# Tuning a nanobody interface against a HicA family toxin

A lone tyrosine, the only one in the target sequence, stands on a helix beside a set of β-strands. Together, helix and strands form the site examined here, on a type II toxin-antitoxin system HicA family toxin from Phreatobacter sp. The binder is a 126-residue nanobody. All structures and binding outcomes below are computed predictions, and none comes from an assay.

Target sequence: MGRAAKLMAAARSGSSLSFRDFEALLAACGFRLRATSGSHRLWKHEGSGVKLSVQSDGKDAKRYQIRQFLAIVDTHDLTLDER

Starting nanobody: QVQLVESGGGLVQAGGSLRLSCAASGRLFSMLTFGWFRQAQGKEREFVATISWISGSTYYTNSVKGRFTISRDDATNTVYLQMNSLKPEDTAIYYCAALLLGGDGPQTDEDFYAYWGQGTQVTVSS

Predicted starting complex, target first:
């Protein structure tokens, strides 16, 4: 299982992710960082045009952000880019 | 995938009140942060107010603090802007906007908002 698949499995199991790992998961799902404003970071999925904003608050990603991200992934049928 | 439709605009005398509504359709309503923006003739669109999806925390631009109140009703998928003590300088097209994800901190930069309504005109006569 590649790194992106491990990150996705951890996110879906409810495990903690560092904010860095959470953003790595965004990138692995096809999002690219487009802008920052304070602690807010704007990511855009280039294939679908979907935009989302995540906020850093300490070292770990907040669990509600991870859950919300997973809902967006499922709603838009986004997939991992990893082969 | 989210559609926003504003209503409640109109003509009102200075000192009067209006309540704007933003009906939202589509999935994820309860996970969206909403904002109101406005654009006066010949000016850049500017931030007015935002309400966080997490805590319901609100944030306002200085010129409307104490006069405007943003609120949301998750049961009806509607966001409101109550505007009191209106002034001629409040005349503008008012836009409802929504932000996917986002934390509890306010976001005033329109580029972060993914979904937009068509706008509703508010005109305040002197």
């Amino acid at each position: 299982m590649g790194r992106a698949a491990k990150l996705m499995a951890a996110a879906r199991s409810g495990s903690s992710l560092s904010f860095r790992d959470f953003e790595a998961l965004l990138a692995a799902c096809g999002f690219r960082l487009r802008a920052t404003s304070g602690s807010h970071r704007l990511w855009k999925h280039e294939g679908s045009g979907v935009k989302l904003s995540v906020q850093s608050d300490g070292k770990d990603a907040k669990r509600y952000q991870i859950r919300q991200f997973l809902a967006i992934v499922d709603t838009h049928d986004l997939t991992l880019d990893e082969r | 995938q989210v559609q926003l439709v504003e209503s409640g605009g109109g003509l009102v005398q200075a000192g009067g009140s209006l309540r704007l509504s933003c009906a939202a359709s589509g999935r994820l309503f309860s996970m969206l942060t909403f904002g109101w923006f406005r654009q006066a003739q010949g000016k850049e669109r500017e931030f007015v107010a935002t309400i966080s999806w997490i805590s319901g925390s609100t944030y306002y631009t200085n010129s409307v603090k104490g006069r405007f109140t943003i609120s949301r009703d998750d049961a009806t998928n509607t966001v409101y802007l109550q505007m009191n003590s209106l002034k001629p300088e409040d005349t503008a097209i008012y836009y409802c906007a929504a932000l996917l994800l986002g934390g509890d901190g306010p976001q005033t930069d329109e580029d972060f908002y993914a979904y937009w309504g068509q706008g509703t005109q508010v005109t305040v006569s002197s």

Numbering runs sequentially along each chain, with no antibody scheme. Initially, the nanobody's M31 in CDR1 and W53 and I54 in CDR2 cover the helical face around target Y64 and Q68. CDR3 pairs its backbone with target S53 and reaches across the strands to target H40. Every change is to the nanobody, and each trial is compared with the working design, the best one up to that point.

## Trial 1: A114D

A114D is predicted to weaken binding and is dropped. The CDR3 alanine rests against target K51, so an acid might seem a natural partner, but the variant cannot be placed reliably on the toxin. Perhaps a carboxylate this close to the surface costs more to dehydrate than the lysine repays.

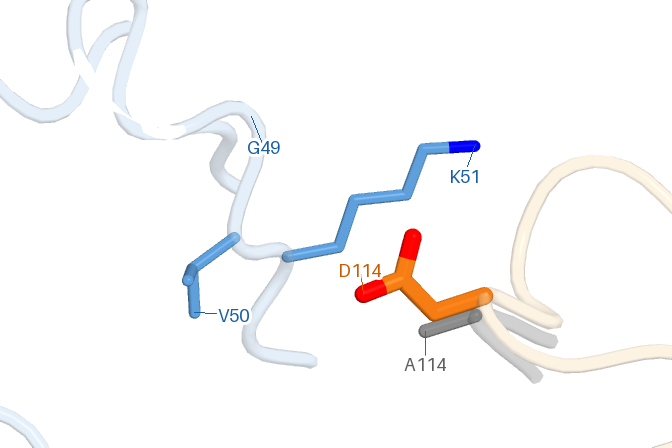
A114D near target G49, V50 and K51, with the old side chain gray, the new one orange and target residues blue. These views use one predicted model apiece and draw its polar contacts as dashes; the text follows the consensus of the predictions, so the two can differ.

## Trial 2: D111E

With D111E, the nanobody is predicted to bind more tightly, and the change enters the working design. Both acids at this CDR3 position hydrogen-bond to target K51 through their backbone. Glutamate keeps the charge and adds a methylene, but the contacts do not explain the gain.

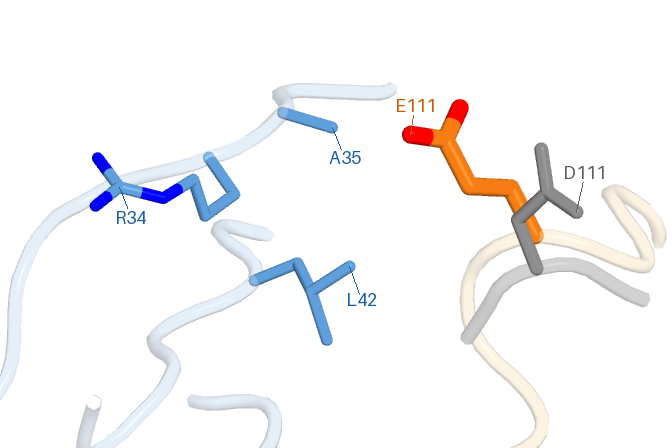
D111E beside target R34, A35 and L42.

## Trial 3: L100F + P106K

L100F + P106K is predicted to strengthen binding greatly, and both CDR3 changes are kept. Phenylalanine preserves leucine's backbone pairing with target S53 and its contact with L52 and I72, and also reaches Q68. Position 106 only brushes target H40 with either residue.

Nearby, nanobody L101 withdraws from target L52, Q68 and I72, while L28 in CDR1 settles against target A71 and I72. The ring plausibly fills the hydrophobic patch between strand and helix better, though the two changes are not separated.

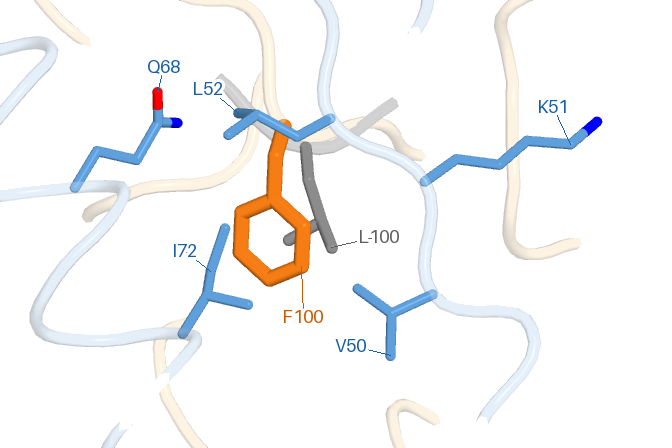
L100F among target V50, K51, L52, Q68 and I72.

## Trial 4: K106S + F112L

K106S + F112L is expected to hurt, so neither change stays. In CDR3, F112 spreads over target A35, T36, S37, H40 and L42, whereas leucine retains only S37 and H40. Serine at 106 comes against H40, and nanobody D109 and Y115 gain hydrogen bonds to target S37 and the K51 backbone. These additions may be poor compensation for a broad aromatic face.

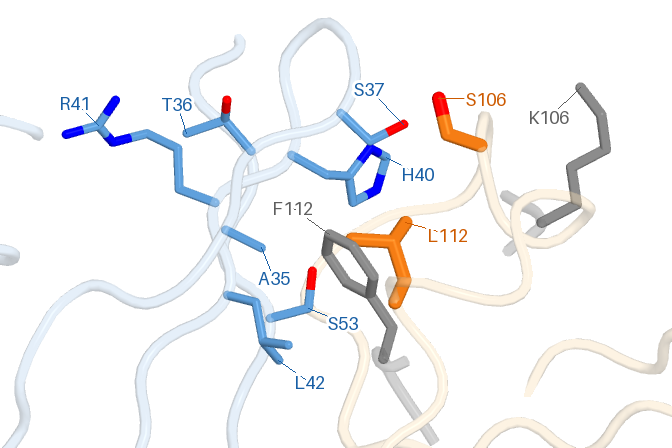
F112L and K106S with target A35, T36, S37, H40, L42 and neighbors.

## Trial 5: L28H + Y115F

The L28H + Y115F variant is predicted to bind much more weakly and is set aside. L28 lies along the helix at target A71, I72 and T75. Histidine keeps A71 and hydrogen-bonds to T75 but loses I72, and nanobody R27 leaves T75. Position 115 in CDR3 gives up only a glancing contact with target V50. Putting a polar ring on a largely nonpolar stretch of helix is the likelier problem.

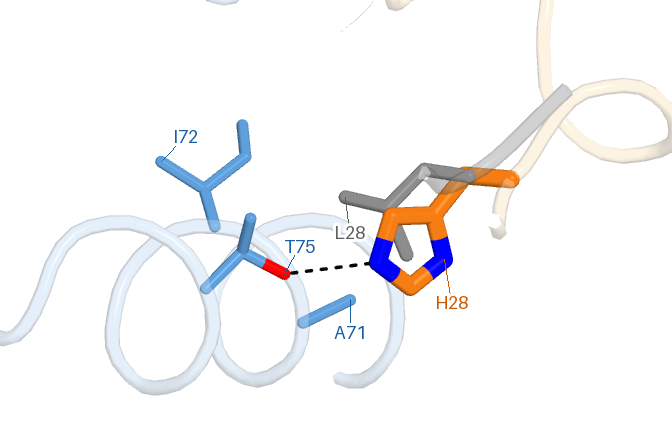
L28H against target A71, I72 and T75.

## Trial 6: F100T + F112L

F100T + F112L is predicted to be very damaging and is discarded. No dependable binding mode emerges. Short, polar threonine is poorly suited to replace a ring against target L52 and I72, and leucine offers less surface to the strands. F112L still allowed a defined complex in trial 4, which suggests that T100 adds to the harm.

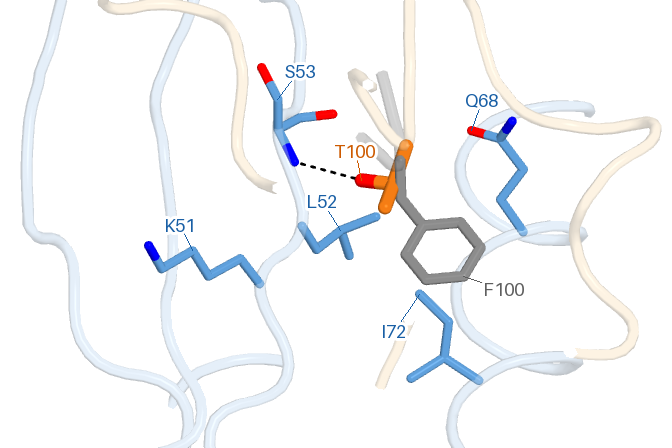
F100T near target K51, L52, S53, Q68 and I72.

## Trial 7: A114E

A114E is predicted to weaken binding, and alanine stays. Glutamate keeps the contact with target K51, extends to V50 and hydrogen-bonds to the K51 backbone, yet forms no salt bridge. With both acids unfavorable here, the inference is that this spot prefers a small neutral group to a negative charge.

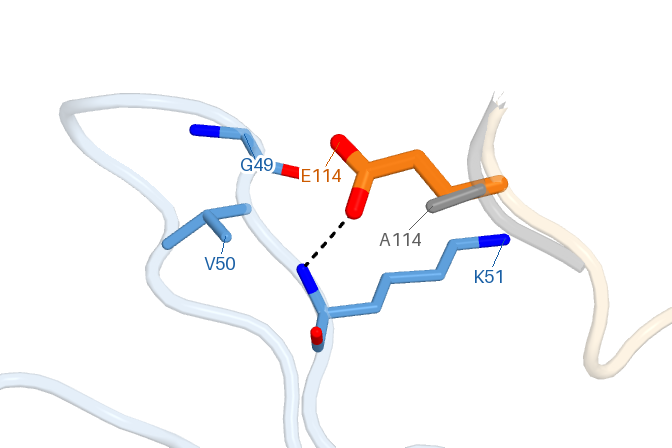
A114E beside target G49, V50 and K51.

## Trial 8: I54S + G102D

I54S + G102D is expected to hurt badly and is not kept. In CDR2, serine loses isoleucine's hold on target Y64. In CDR3, aspartate hydrogen-bonds to target H40 and S53, but glycine's backbone pairing with S53 disappears. CDR1 also loosens, losing the L28 contact with target A71 and the M31 hydrogen bond to Q68. Either the uncovered tyrosine or the disturbed backbone could be responsible.

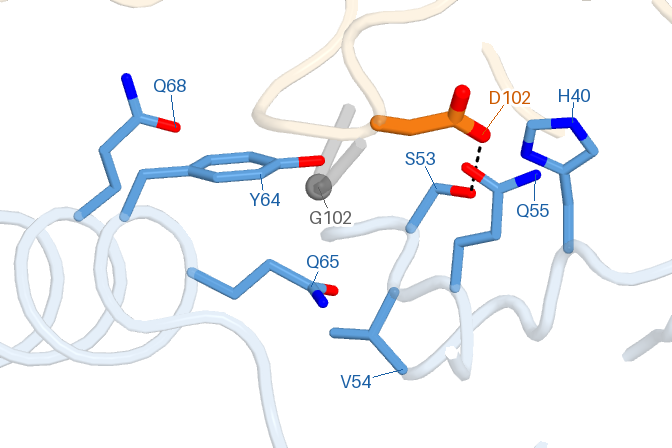
G102D among target H40, S53, Q55, Y64, Q68 and neighbors.

## Trial 9: F100E + F112G

For F100E + F112G, the prediction is far weaker binding, and the pair is rejected. The complex is too uncertain to read new contacts from. Glutamate would bring a charge to target L52 and I72, while glycine would leave the surface around target H40 and L42 bare. Both are plausible liabilities.

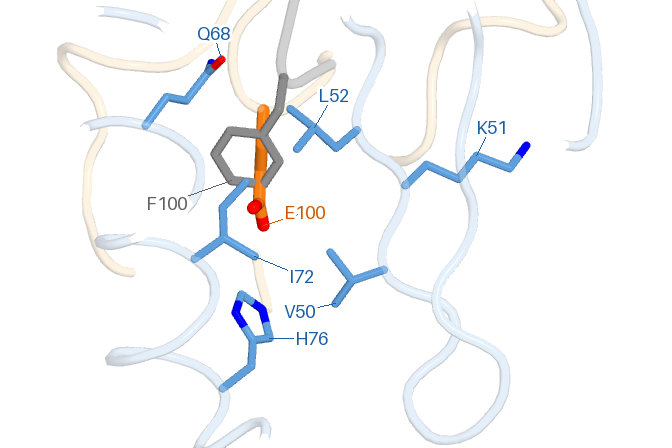
F100E, laid onto the earlier design's pose, near target L52, Q68, I72 and neighbors.

## Trial 10: W53S + F112Y

W53S + F112Y is predicted to weaken binding sharply and goes no further. Tyrosine keeps most of the F112 footprint and adds hydrogen bonds to the backbone of target T36, S37 and H40. Serine, however, loses the CDR2 tryptophan's contact with target Y64 and scarcely reaches Q68. CDR1 loosens as in trial 8, while nanobody L101 returns to target L52, Q68 and I72. Losing the indole looks the more costly change, but tyrosine's own effect remains unknown.

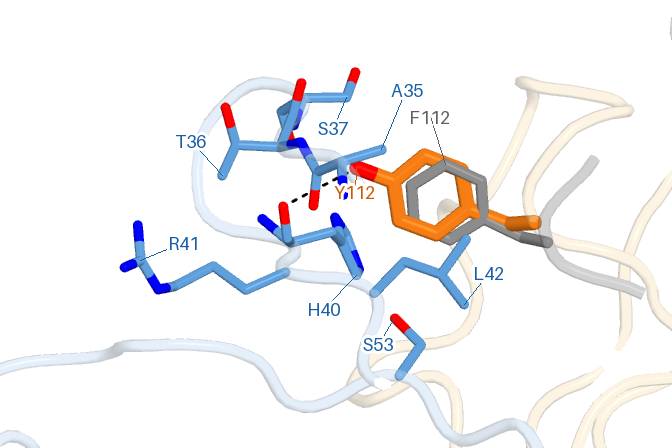
F112Y with target A35, T36, S37, H40, L42 and neighbors.

## Trial 11: D104Y

D104Y is predicted to be severely damaging, so aspartate remains. This CDR3 residue only grazes target Y64 in the working design, yet the tyrosine variant finds no trustworthy placement. That faint contact does not explain the loss. The ring may crowd the loop, or the acid may help to shape it.

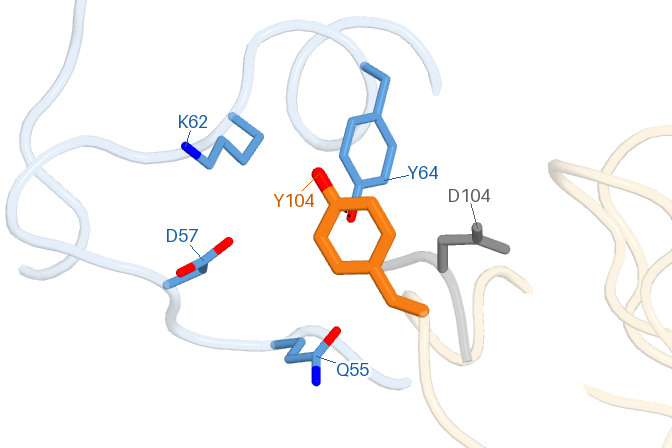
D104Y near target Q55, D57, K62 and Y64.

## Trial 12: G103P + F112E

G103P + F112E is expected to hurt a great deal, and both are abandoned. Again the binding mode is unresolved. G103 passes lightly by target Q55 and Y64, and proline would restrict the CDR3 backbone there. Glutamate would put a charge where a ring covered target A35 and L42. Either could unsettle the loop.

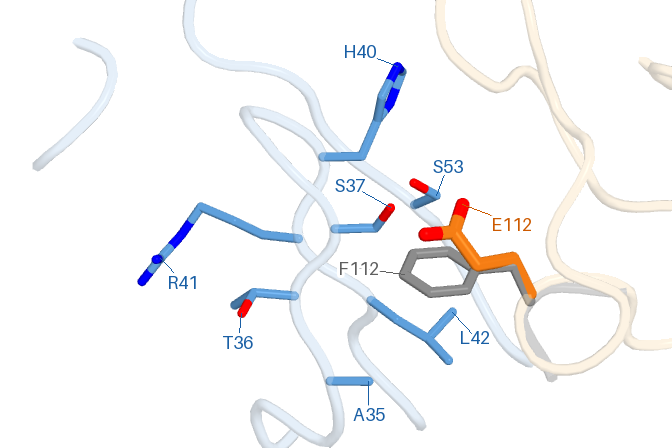
F112E, laid onto the earlier design's pose, near target A35, H40, L42 and neighbors.

## Trial 13: L101E + K106P

L101E + K106P is predicted to be advantageous, and both join the working design, restoring the original proline. Since trial 3, L101 has merely skimmed target H40, S53 and Q68. Glutamate lies against H40 and S53 and hydrogen-bonds to both, while its backbone bonds to Q68. Position 106 remains marginal to H40. Matching an acceptor to these polar groups is the likely benefit, although proline could contribute by stiffening the loop.

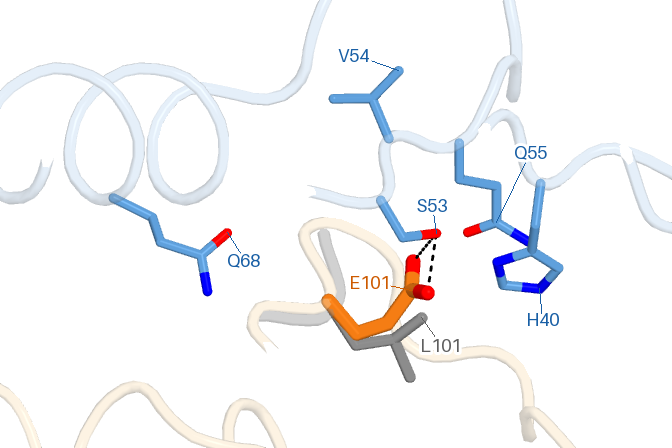
L101E among target H40, S53, V54, Q55 and Q68.

## Trial 14: I54F + E101D

With I54F + E101D, the nanobody is predicted to bind more weakly, and the pair is dropped. Phenylalanine meets target Y64 as isoleucine does. Aspartate, however, loses the hydrogen bonds to target H40, S53 and Q68. It has the same charge on a shorter arm, suggesting that reach matters at 101, though I54F may share the blame.

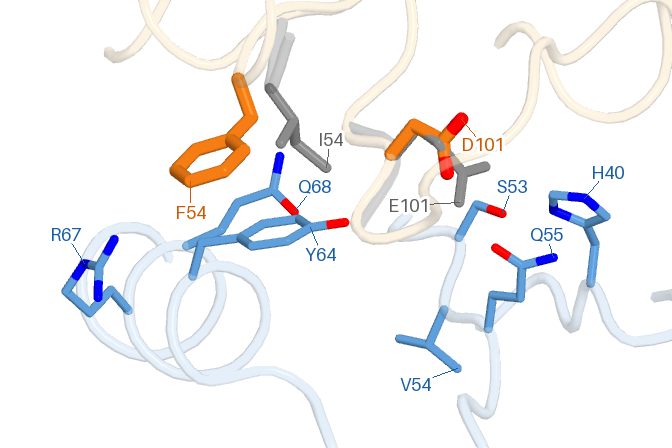
E101D and I54F with target H40, S53, Y64, Q68 and neighbors.

## Trial 15: F100M + D104E

F100M + D104E is predicted to weaken binding and is not carried forward. Methionine preserves the contacts with target L52 and I72 and the pairing with S53, and adds Q68. Position 104 keeps its backbone bond to target Q55 and gains one to H40. The contacts offer no explanation, though a flexible methionine may fill the patch less well than a rigid ring.

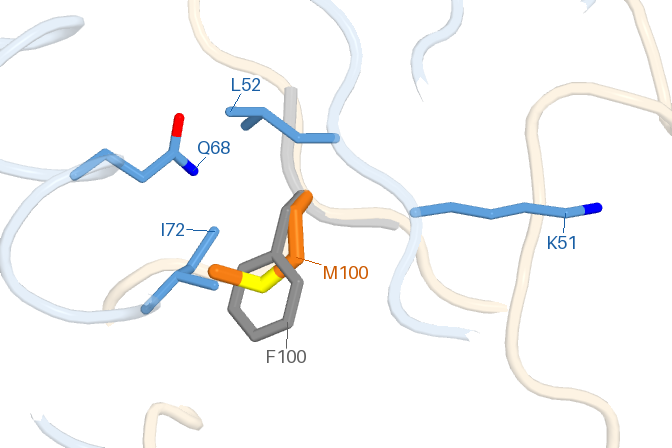
F100M against target K51, L52, Q68 and I72.

## Trial 16: G102K + F112W

A large loss of binding is predicted for G102K + F112W, which is rejected. Tryptophan covers the same target residues as F112, now including R41 and S53. Lysine trades glycine's backbone bonds to target S53 and Q68 for contact with H40 and a backbone bond to Y64. Nanobody F100 gains target Q68 and D104 engages H40, but R27, L28 and M31 all lose contacts with the helix. As in trial 8, a side chain at 102 accompanies lost strand pairing, suggesting that the loop needs glycine there.

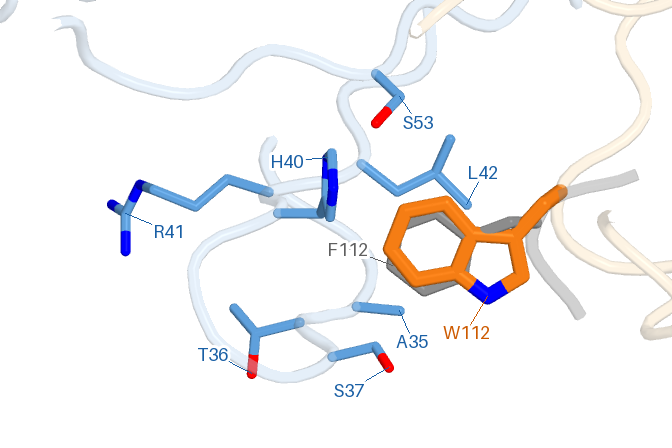
F112W with target A35, T36, S37, H40, R41, L42 and S53.

## Trial 17: L28T + F112A

L28T + F112A is predicted to be highly damaging, and neither is retained. The variant has no credible position on the toxin. Threonine offers less nonpolar surface to target A71 and I72, and alanine cannot span the strands as F112 does. Weakening both ends of the interface at once probably leaves too little to hold it.

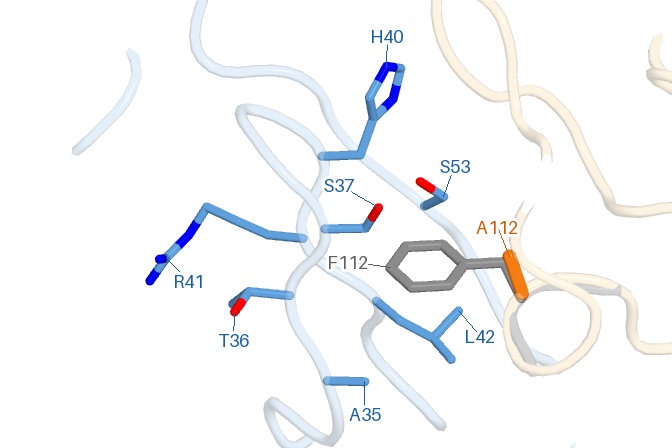
F112A, laid onto the earlier design's pose, near target A35, H40, L42 and neighbors.

## Trial 18: D109Y + E111M

D109Y + E111M is expected to hurt substantially, leaving the working design unchanged. Position 109 in CDR3 stays peripheral to target S37, while M111 keeps the backbone bond to K51 and adds contact with A35. Nanobody D104 and P106 gain contacts with target H40, and Y113 with K51. However, E101 loses its hydrogen bond to H40, and R27 and L28 leave target T75 and I72, respectively. Removing two acids may shift the loop or weaken its attraction to this basic region.

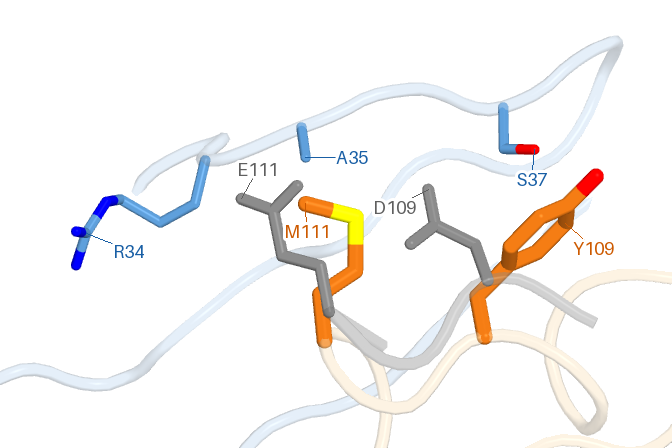
E111M and D109Y near target R34, A35 and S37.

## What this target wants from a binder

The best design comes from trial 13. It differs from the start by L100F + L101E + D111E and is predicted to bind much more tightly, with a confidently modelled interface.

Final nanobody: QVQLVESGGGLVQAGGSLRLSCAASGRLFSMLTFGWFRQAQGKEREFVATISWISGSTYYTNSVKGRFTISRDDATNTVYLQMNSLKPEDTAIYYCAALFEGGDGPQTDEEFYAYWGQGTQVTVSS

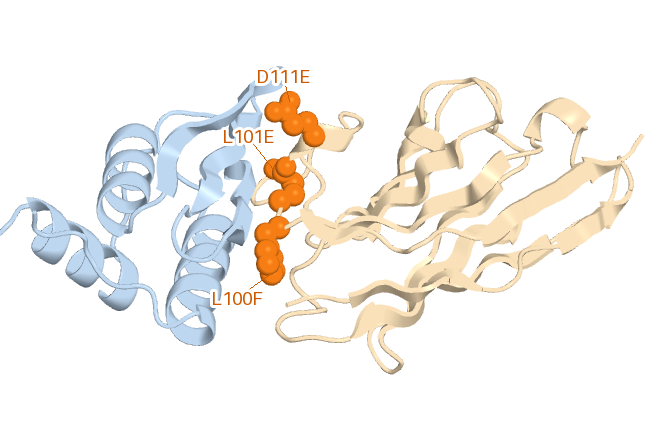
The whole final complex, with the target pale blue, the nanobody pale orange and side chains that differ from the start as orange spheres.

The predictions favor two aromatic anchors in CDR3: F100 against target L52 and I72, and F112 across the strands around target H40 and L42. Between them, they favor a glutamate at 101 that reaches target H40 and S53, and a glycine at 102 that shares backbone pairing to S53 with F100. Along the helix, they favor hydrophobic cover, with L28 on target A71 and I72, and W53 and I54 on target Y64. Most of these preferences are inferred from paired changes.

Single changes give firmer evidence: the predictions prefer glutamate to aspartate at 111, alanine to either acid at 114, and aspartate to tyrosine at 104. They argue against shrinking or charging the aromatic anchors, putting polar residues at 28, 53 or 54, and accepting extra hydrogen bonds at the expense of hydrophobic cover or backbone pairing.